Biochemist: The target is a DUF1819 family protein from Weeksellaceae, with this sequence: MKKINFSINKSTLLSGYLANFNPEIYEDILEIAYESVIAGNEKVSKLIKSEPTLFSKNTLKSLLLNNAMIDIFRTRILTSEKTKHRVKFFETFRMTFALVDNKFFLCFKALGKENVIEGMKTKRFEDIIKGKPFTMSKKMNKEISKLNLTSLPPIVFVGFKKTTDFIDFINLQYYFDEKIALEVTMRNAVTSTKVDIIKPKNLNNDDDASLAI

The starting design is a 93-residue minibinder: SNDDIEEIYLALAFQVRPSSLENPKVREALKKLKKSYSDFEKTGVVSEKFVEDFNEVAKALGVDPEDFVEEAQEYGFDLTVENGKIIIRNKKN

Here is the predicted structure of the unmutated complex.
């Protein structure tokens, strides 16, 4: 049974593999990415509540959230026979990349206004959103070179939007010319109405108070 | 630049995983570093205390100083290793 529904939006500027990107080919990997966003947020929310002084700045919260997601993603990918041979992990200064089928990198990123990635200052990120080859460390370069690829694979971000305690939007985004050129929205395919039974009134005061950080 | 110091600080913080925070040595070291980084934000001065706290976090996380510095230098940051410790300088471009 399909667990994730994909909605694809493409720019006419796309070429090569991404112009014909089919997320169904990667369903097992993308399902794990989706679940890792959810599980990582749950894990980080508890940690942030337990250390409010340490996490008073949004920057540290975002880094921990991204790290939790990639940790869970790496673990689940590497423990599944369906996926462990399809994904290679590379760490470089401030980023972890997951190379999928030697075709594209995945990288987790929080979304800002209008569901675009915000606040990047580096030459590396500037090149990424223009669709240019990005700078790699010598270590990552050596490992990528062993793969004998004709060109550096593009980066596709696993984007997520968080409101209070919940992740309410998850997609894939590829940037070209500083604009989103490929977007794949990922939604839970299963609808359940059972949750309505547990909704009455007692959630308001405790949940609201515990989430105000 | 002060932006460079922020990037170096965040690069170390990037090494923190949720499981790392289960170690009380990591939590305590991070609290010290956060405080000394806050003092840097106010003064623009990379203090001996900041460098000390930075290295305490690196040690608690098991970060190899040589590997960290080598990669940071590839991105143009002014770091060196002296006596097994990461030394941070606030360089102007």
């Amino acid at each position: 049974m399909k667990k994730i529904n994909f909605s694809i939006n493409k720019s006419t500027l796309l070429s090569g593999y991404l112009a014909n990107f089919n997320p169904e080919i990667y369903e097992d990997i993308l399902e794990i990415a989706y679940e890792s966003v959810i599980a990582g947020n749950e894990k980080v929310s508890k940690l942030i509540k337990s250390e409010p002084t340490l996490f008073s700045k949004n920057t540290l919260k975002s880094l921990l959230l991204n790290n939790a997601m990639i940790d869970i993603f790496r673990t689940r990918i590497l423990t599944s026979e369906k996926t462990k041979h399809r994904v290679k992990f590379f760490e470089t200064f401030r980023m972890t990349f997951a190379l999928v089928d030697n075709k594209f990198f995945l990288c987790f990123k929080a979304l800002g206004k209008e569901n675009v990635i915000e606040g990047m200052k580096t030459k590396r990120f500037e090149d990424i959103i223009k669709g240019k080859p990005f700078t790699m460390s010598k270590k990552m370069n050596k490992e990528i070179s062993k793969l004998n690829l004709t060109s550096l694979p593009p980066i596709v971000f696993v984007g997520f939007k968080k409101t209070t305690d919940f992740i309410d939007f998850i997609n894939l985004q590829y940037y070209f010319d500083e604009k989103i050129a490929l977007e794949v929205t990922m939604r839970n395919a299963v609808t359940s109405t059972k949750v309505d039974i547990i909704k009455p009134k007692n959630l308001n005061n405790d949940d609201d108070a515990s989430l105000a950080i | 630049s002060n932006d460079d110091i922020e990037e170096i600080y965040l690069a170390l913080a990037f090494q923190v995983r949720p499981s790392s925070l289960e170690n009380p040595k990591v939590r305590e070291a991070l609290k010290k570093l956060k405080k000394s980084y806050s003092d840097f934000e106010k003064t623009g001065v990379v203090s001996e205390k900041f460098v000390e706290d930075f290295n305490e976090v690196a040690k608690a996380l098991g970060v190899d100083p040589e590997d960290f510095v080598e990669e940071a230098q590839e991105y143009g940051f002014d770091l060196t290793v002296e006596n097994g410790k990461i030394i941070i300088r606030n360089k102007k471009n």

Where do they meet?

Structural biologist: Binder helix 1 lies against target T59, L63, F93 and R94, and the following loop reaches target N67, D71 and E91. Helices 2 and 3 cover a hydrophobic patch that includes target L54, F55 and L64, while helix 5 sits around target F93. Every structure and binding effect we discuss is predicted by computation, not measured.

Biochemist: With the starting design as the reference, what do the binder mutations L10→A and K34→Q do?

Structural biologist: The modelled interaction gets stronger. In helix 1, L10 touches target T59, L63 and R94, whereas alanine reaches only R94, and neighbouring binder Y9 now meets T59. In helix 3, K34 rests against target L54 and hydrogen-bonds to S56 and the T53 backbone; neutral glutamine bonds to the L54 backbone instead. Less bulk at position 10 may let the helix settle, but the two effects are not separated. This candidate becomes the reference.

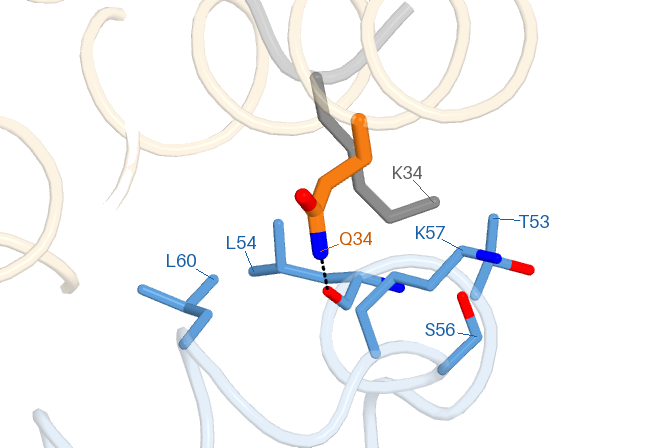
Binder K34→Q beside target T53, L54 and S56, with the old side chain gray, the new one orange and target residues blue. Each close-up shows one of several predicted models, with close polar atoms joined by dashes; only those that persist from model to model count as bonds in the text.

Biochemist: What about F14→Y with Y75→F?

Structural biologist: Predicted binding is about the same, so neither is kept. The added hydroxyl at position 14, in helix 1, brings hydrogen bonds to target T96. At position 75, in helix 5, phenylalanine stays against target F93 but loses the hydrogen bonds to T92 and the T135 and S137 backbones. Gain and loss may cancel, or both may matter little.

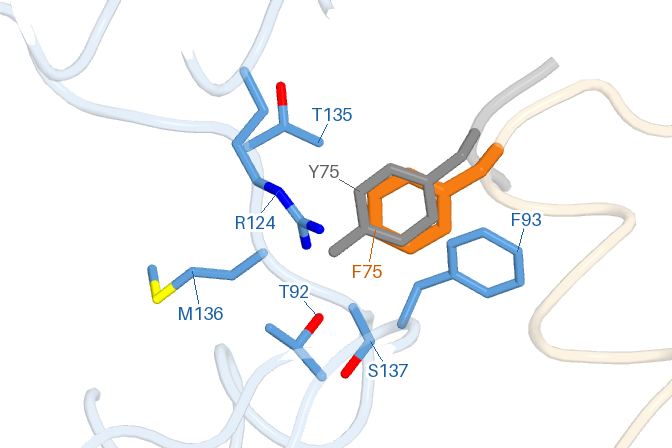
Binder Y75→F with target T92, F93, T135 and S137.

Biochemist: And E41→D with E74→W?

Structural biologist: The modelled interaction hardly changes, and the reference stays. Aspartate preserves the salt bridge from helix 3 to target K57. In helix 5, tryptophan trades a hydrogen bond to the target K138 backbone for one to the M136 backbone, and lies along S137 and K138. The larger side chain brings no evident net benefit.

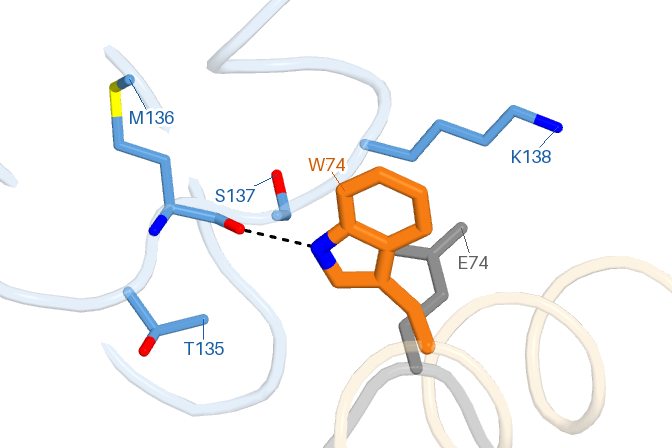
Binder E74→W with target M136, S137 and K138.

Biochemist: How do A10→L and E41→R fare?

Structural biologist: They are predicted to diminish binding, and are dropped. Leucine regains target T59, while binder Y9 loses it. Arginine gives up the salt bridge to target K57, which shares its charge, and finds no lasting partner. Either the restored bulk or the charge reversal could be responsible.

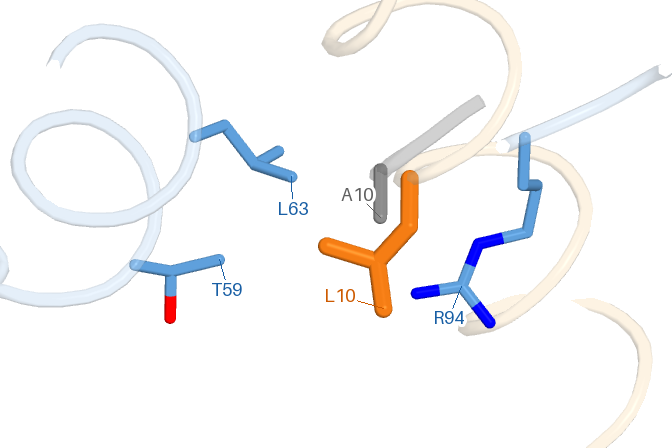
Binder A10→L with target T59, L63 and R94.

Biochemist: What does E71→Y do alone?

Structural biologist: The modelled interaction gets weaker, so glutamate stays. From helix 5, E71 fits against target T92, F93 and S137, hydrogen-bonding to T92 and the F93 backbone. Tyrosine bonds to the target E91 backbone instead and loses S137, while binder Y75 also loses some hydrogen bonds. The ring seems to disrupt a polar network that glutamate fits.

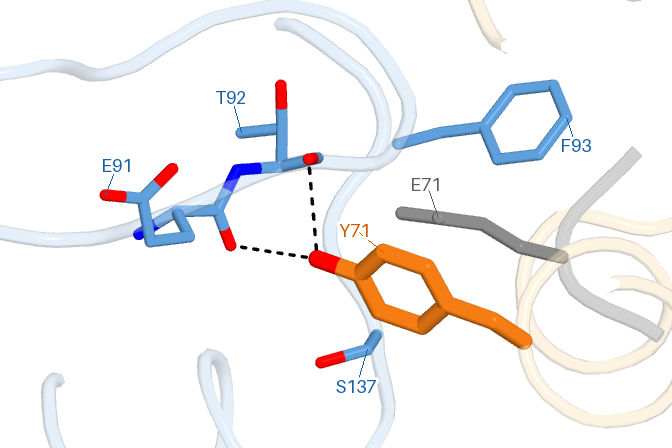
Binder E71→Y with target E91, T92, F93 and S137.

Biochemist: Suppose V16→I accompanies E41→D.

Structural biologist: Predicted binding holds level, and the reference is unchanged. At loop position 16, isoleucine loses valine's contact with target L60 but keeps the hydrogen bond to N67, which uses the binder's backbone. Aspartate again pairs with target K57, suggesting that either acid can reach it.

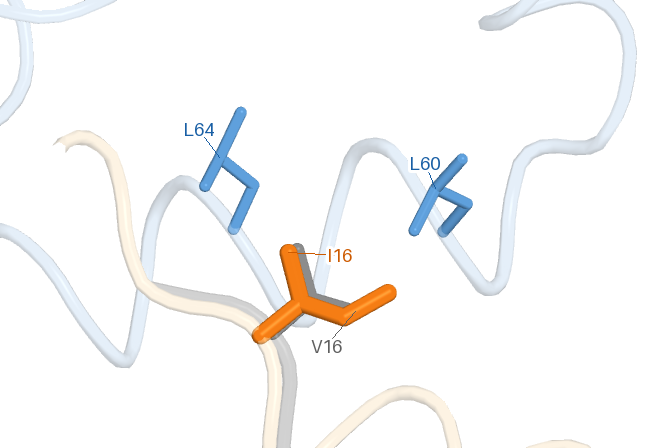
Binder V16→I with target L60 and L64.

Biochemist: What happens with F14→A and E41→L?

Structural biologist: There is little change in the modelled interaction, so this candidate is set aside. F14 lies against target N67, R94 and M95; alanine touches L63 and R94, and its backbone still bonds to N67. Leucine only grazes target K57. Apparently neither the ring nor that salt bridge is essential, although new contacts, including binder R27 with target E51, may compensate.

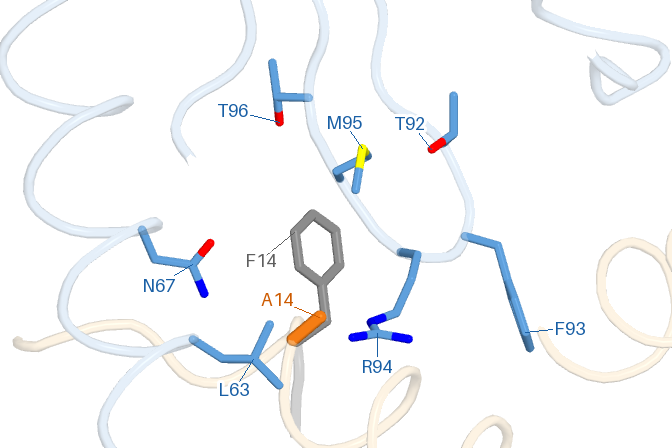
Binder F14→A with target L63, N67, R94 and M95.

Biochemist: And F14→A paired with Y75→Q?

Structural biologist: That pair is predicted to boost binding. A14 behaves as before, and glutamine keeps only target F93 from tyrosine's broad set of partners. Elsewhere, binder Q15 gains a hydrogen bond to the target F93 backbone, and binder E6 and R27 form salt bridges with target K121 and E51, respectively. Removing both rings may let the binder seat better, since the local contacts alone don't explain the gain. Both mutations enter the reference.

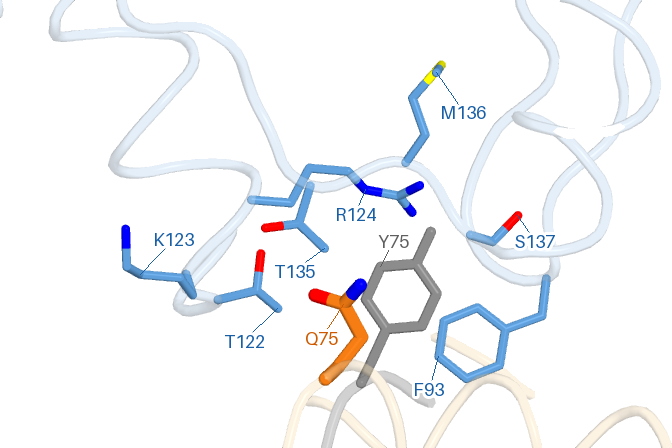
Binder Y75→Q with target F93, R124, T135 and S137.

Biochemist: From there, what about Y9→F and Q75→Y?

Structural biologist: The modelled interaction weakens, and neither is adopted. Position 9, in helix 1, touches target T59 with either ring. The returning tyrosine meets target F93 without recovering its earlier hydrogen bonds, and binder D3 and E6 lose their salt bridges to target K121. Those losses may be the cost, but I can't assign them to one mutation.

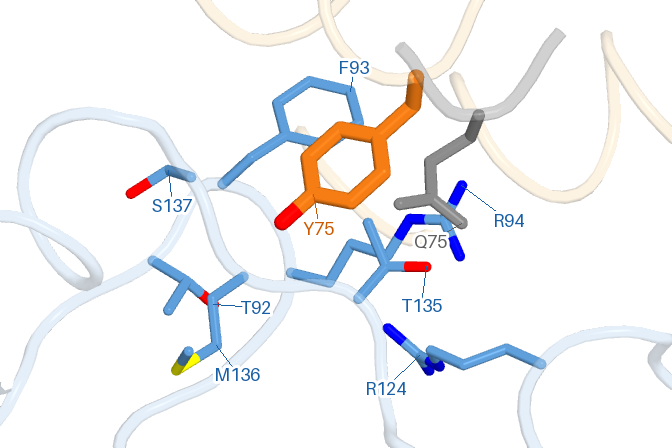
Binder Q75→Y with target T92, F93, R124 and S137.

Biochemist: How does E7→D with Q34→I compare?

Structural biologist: It is predicted to diminish binding, so the reference stands. E7, in helix 1, forms a salt bridge with target R94, hydrogen-bonds to the K121 backbone and touches T122. Aspartate, a carbon shorter, keeps only the bridge, and binder D3 and E6 let go of target K121. Isoleucine contacts target L54 where glutamine meets K57. Lost reach at position 7 is a plausible cause, though it isn't isolated.

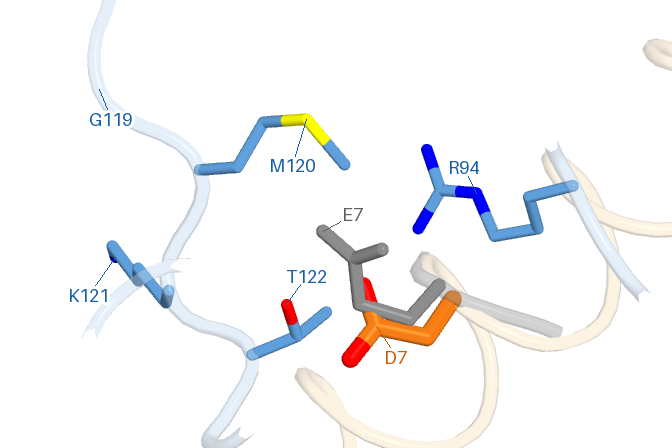
Binder E7→D with target R94, K121 and T122.

Biochemist: And E7→Q together with E70→D?

Structural biologist: The computed interaction is weaker here too, and both are discarded. Glutamine has glutamate's length without its charge, and manages only a hydrogen bond to target R94. In helix 5, E70 just brushes target K138, and aspartate makes no stable contact. With so little lost there, I suspect position 7 needs both length and charge.

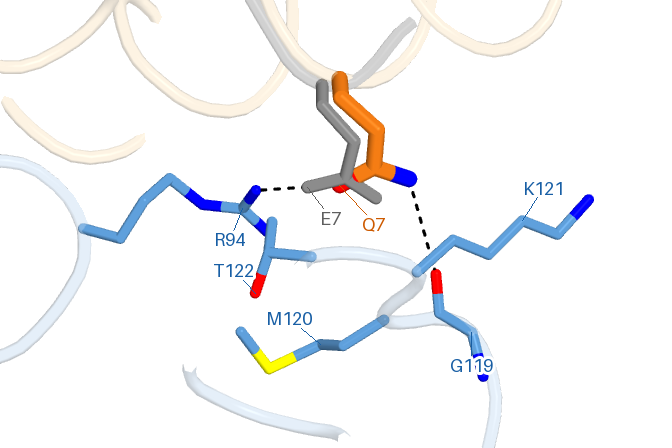
Binder E7→Q with target R94, K121 and T122.

Biochemist: What do E7→D and L21→R give?

Structural biologist: The modelled interaction gets far weaker, and the reference remains. No reliable bound arrangement emerges, so there are no new contacts to describe. In the reference, L21 in helix 2 nestles against target F55 and L64. Burying a charge there is probably costly, and shortening E7 may add to the penalty.

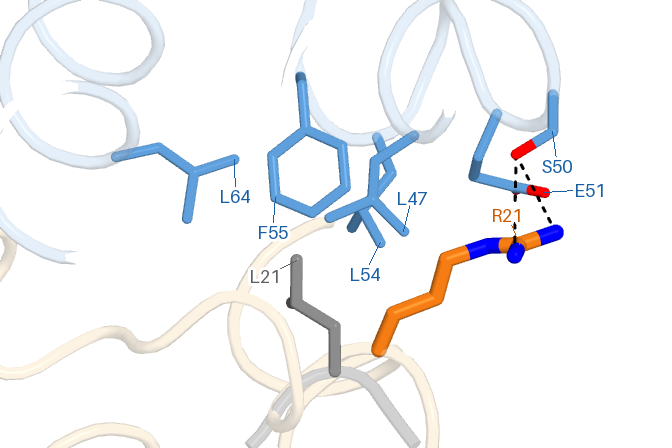
Binder L21→R with target L47, L54, F55 and L64.

Biochemist: What about R17→N by itself?

Structural biologist: It is expected to diminish binding, so arginine is retained. From the loop, R17 hydrogen-bonds to target N67 and forms salt bridges with D71 and E91. Short, neutral asparagine merely skims target L64 and N67. This acidic patch appears to favor a long, positive side chain.

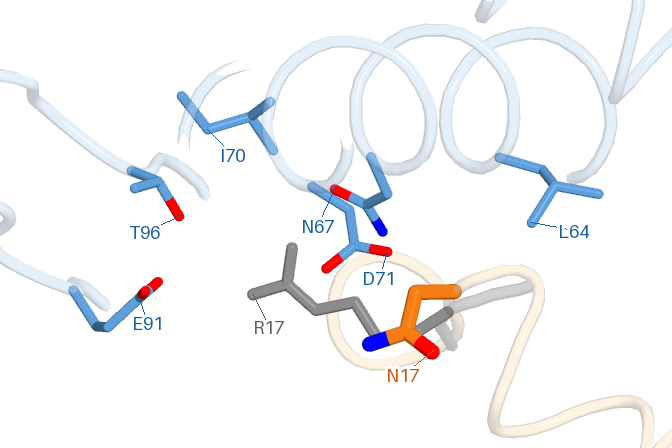
Binder R17→N with target L64, N67, D71 and E91.

Biochemist: How do A13→W and Q34→W turn out?

Structural biologist: Predicted binding stays much the same, and neither carries forward. A13, in helix 1, scarcely reaches the target, whereas tryptophan contacts target L54, F55 and L60. W34 leaves target K57 for T53 and L54, bonding to the T53 backbone. Meanwhile binder Y9 shifts from target T59 to L60, and binder R27 loses its salt bridge to target E51. Such rearrangements may offset the added packing.

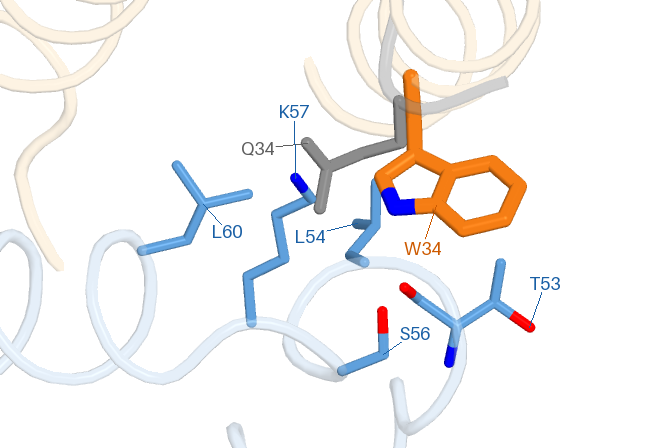
Binder Q34→W with target T53, L54, K57 and L60.

Biochemist: And A13→L alone?

Structural biologist: The modelled interaction gets stronger. Where alanine only approaches target L60, L63 and N67, leucine sits against T59 and L60. It probably fills spare space on this largely nonpolar surface, and binder R27 keeps its salt bridge. This candidate becomes the reference.

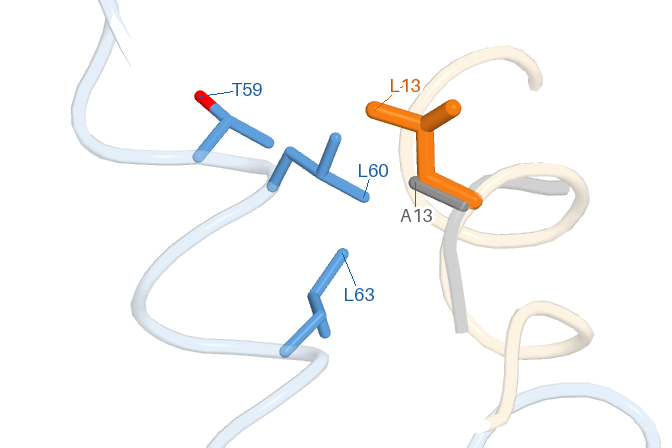
Binder A13→L with target T59, L60 and L63.

Biochemist: What does E71→N do?

Structural biologist: It is predicted to diminish binding, and is not kept. Asparagine still touches target F93, but loses the hydrogen bond to its backbone and the contacts with T92 and S137. Since tyrosine also fares worse, glutamate's reach, shape or charge seems to matter here.

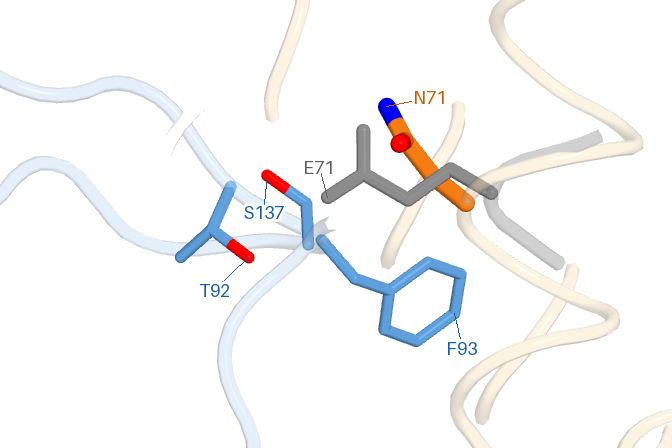
Binder E71→N with target T92, F93 and S137.

Biochemist: Which design comes out best overall?

Structural biologist: The one carrying L10→A, A13→L, F14→A, K34→Q and Y75→Q, whose modelled interaction is far stronger than the starting design's. Its interface is predicted with confidence, though real binding is unknown.

Its sequence is: SNDDIEEIYAALLAQVRPSSLENPKVREALKKLQKSYSDFEKTGVVSEKFVEDFNEVAKALGVDPEDFVEEAQEQGFDLTVENGKIIIRNKKN

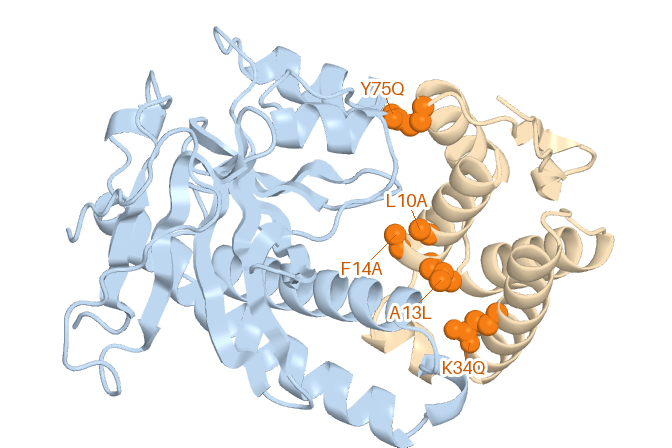
The whole final complex, with the target pale blue, the binder pale orange and side chains that differ from the start as orange spheres.

Biochemist: So what does this target want from a binder?

Structural biologist: The predictions favor long charged side chains at particular positions: binder E7 for target R94 and the K121 backbone, binder R17 for target D71 and E91, and binder E71 beside target T92, F93 and S137. They also favor moderate hydrophobic bulk, with binder L13 against target T59 and L60, and binder L21 against target F55 and L64.

Alanine at binder positions 10 and 14 and glutamine at 34 and 75 do well, though their gains come in combination. Position 41 tolerates either acid, or leucine, in the pairings tried. The predictions argue against shortening or neutralizing binder residues 7, 17 and 71, and most strongly against the candidate that puts a charge at 21. Extra aromatic bulk brings no predicted advantage, even where it adds contacts.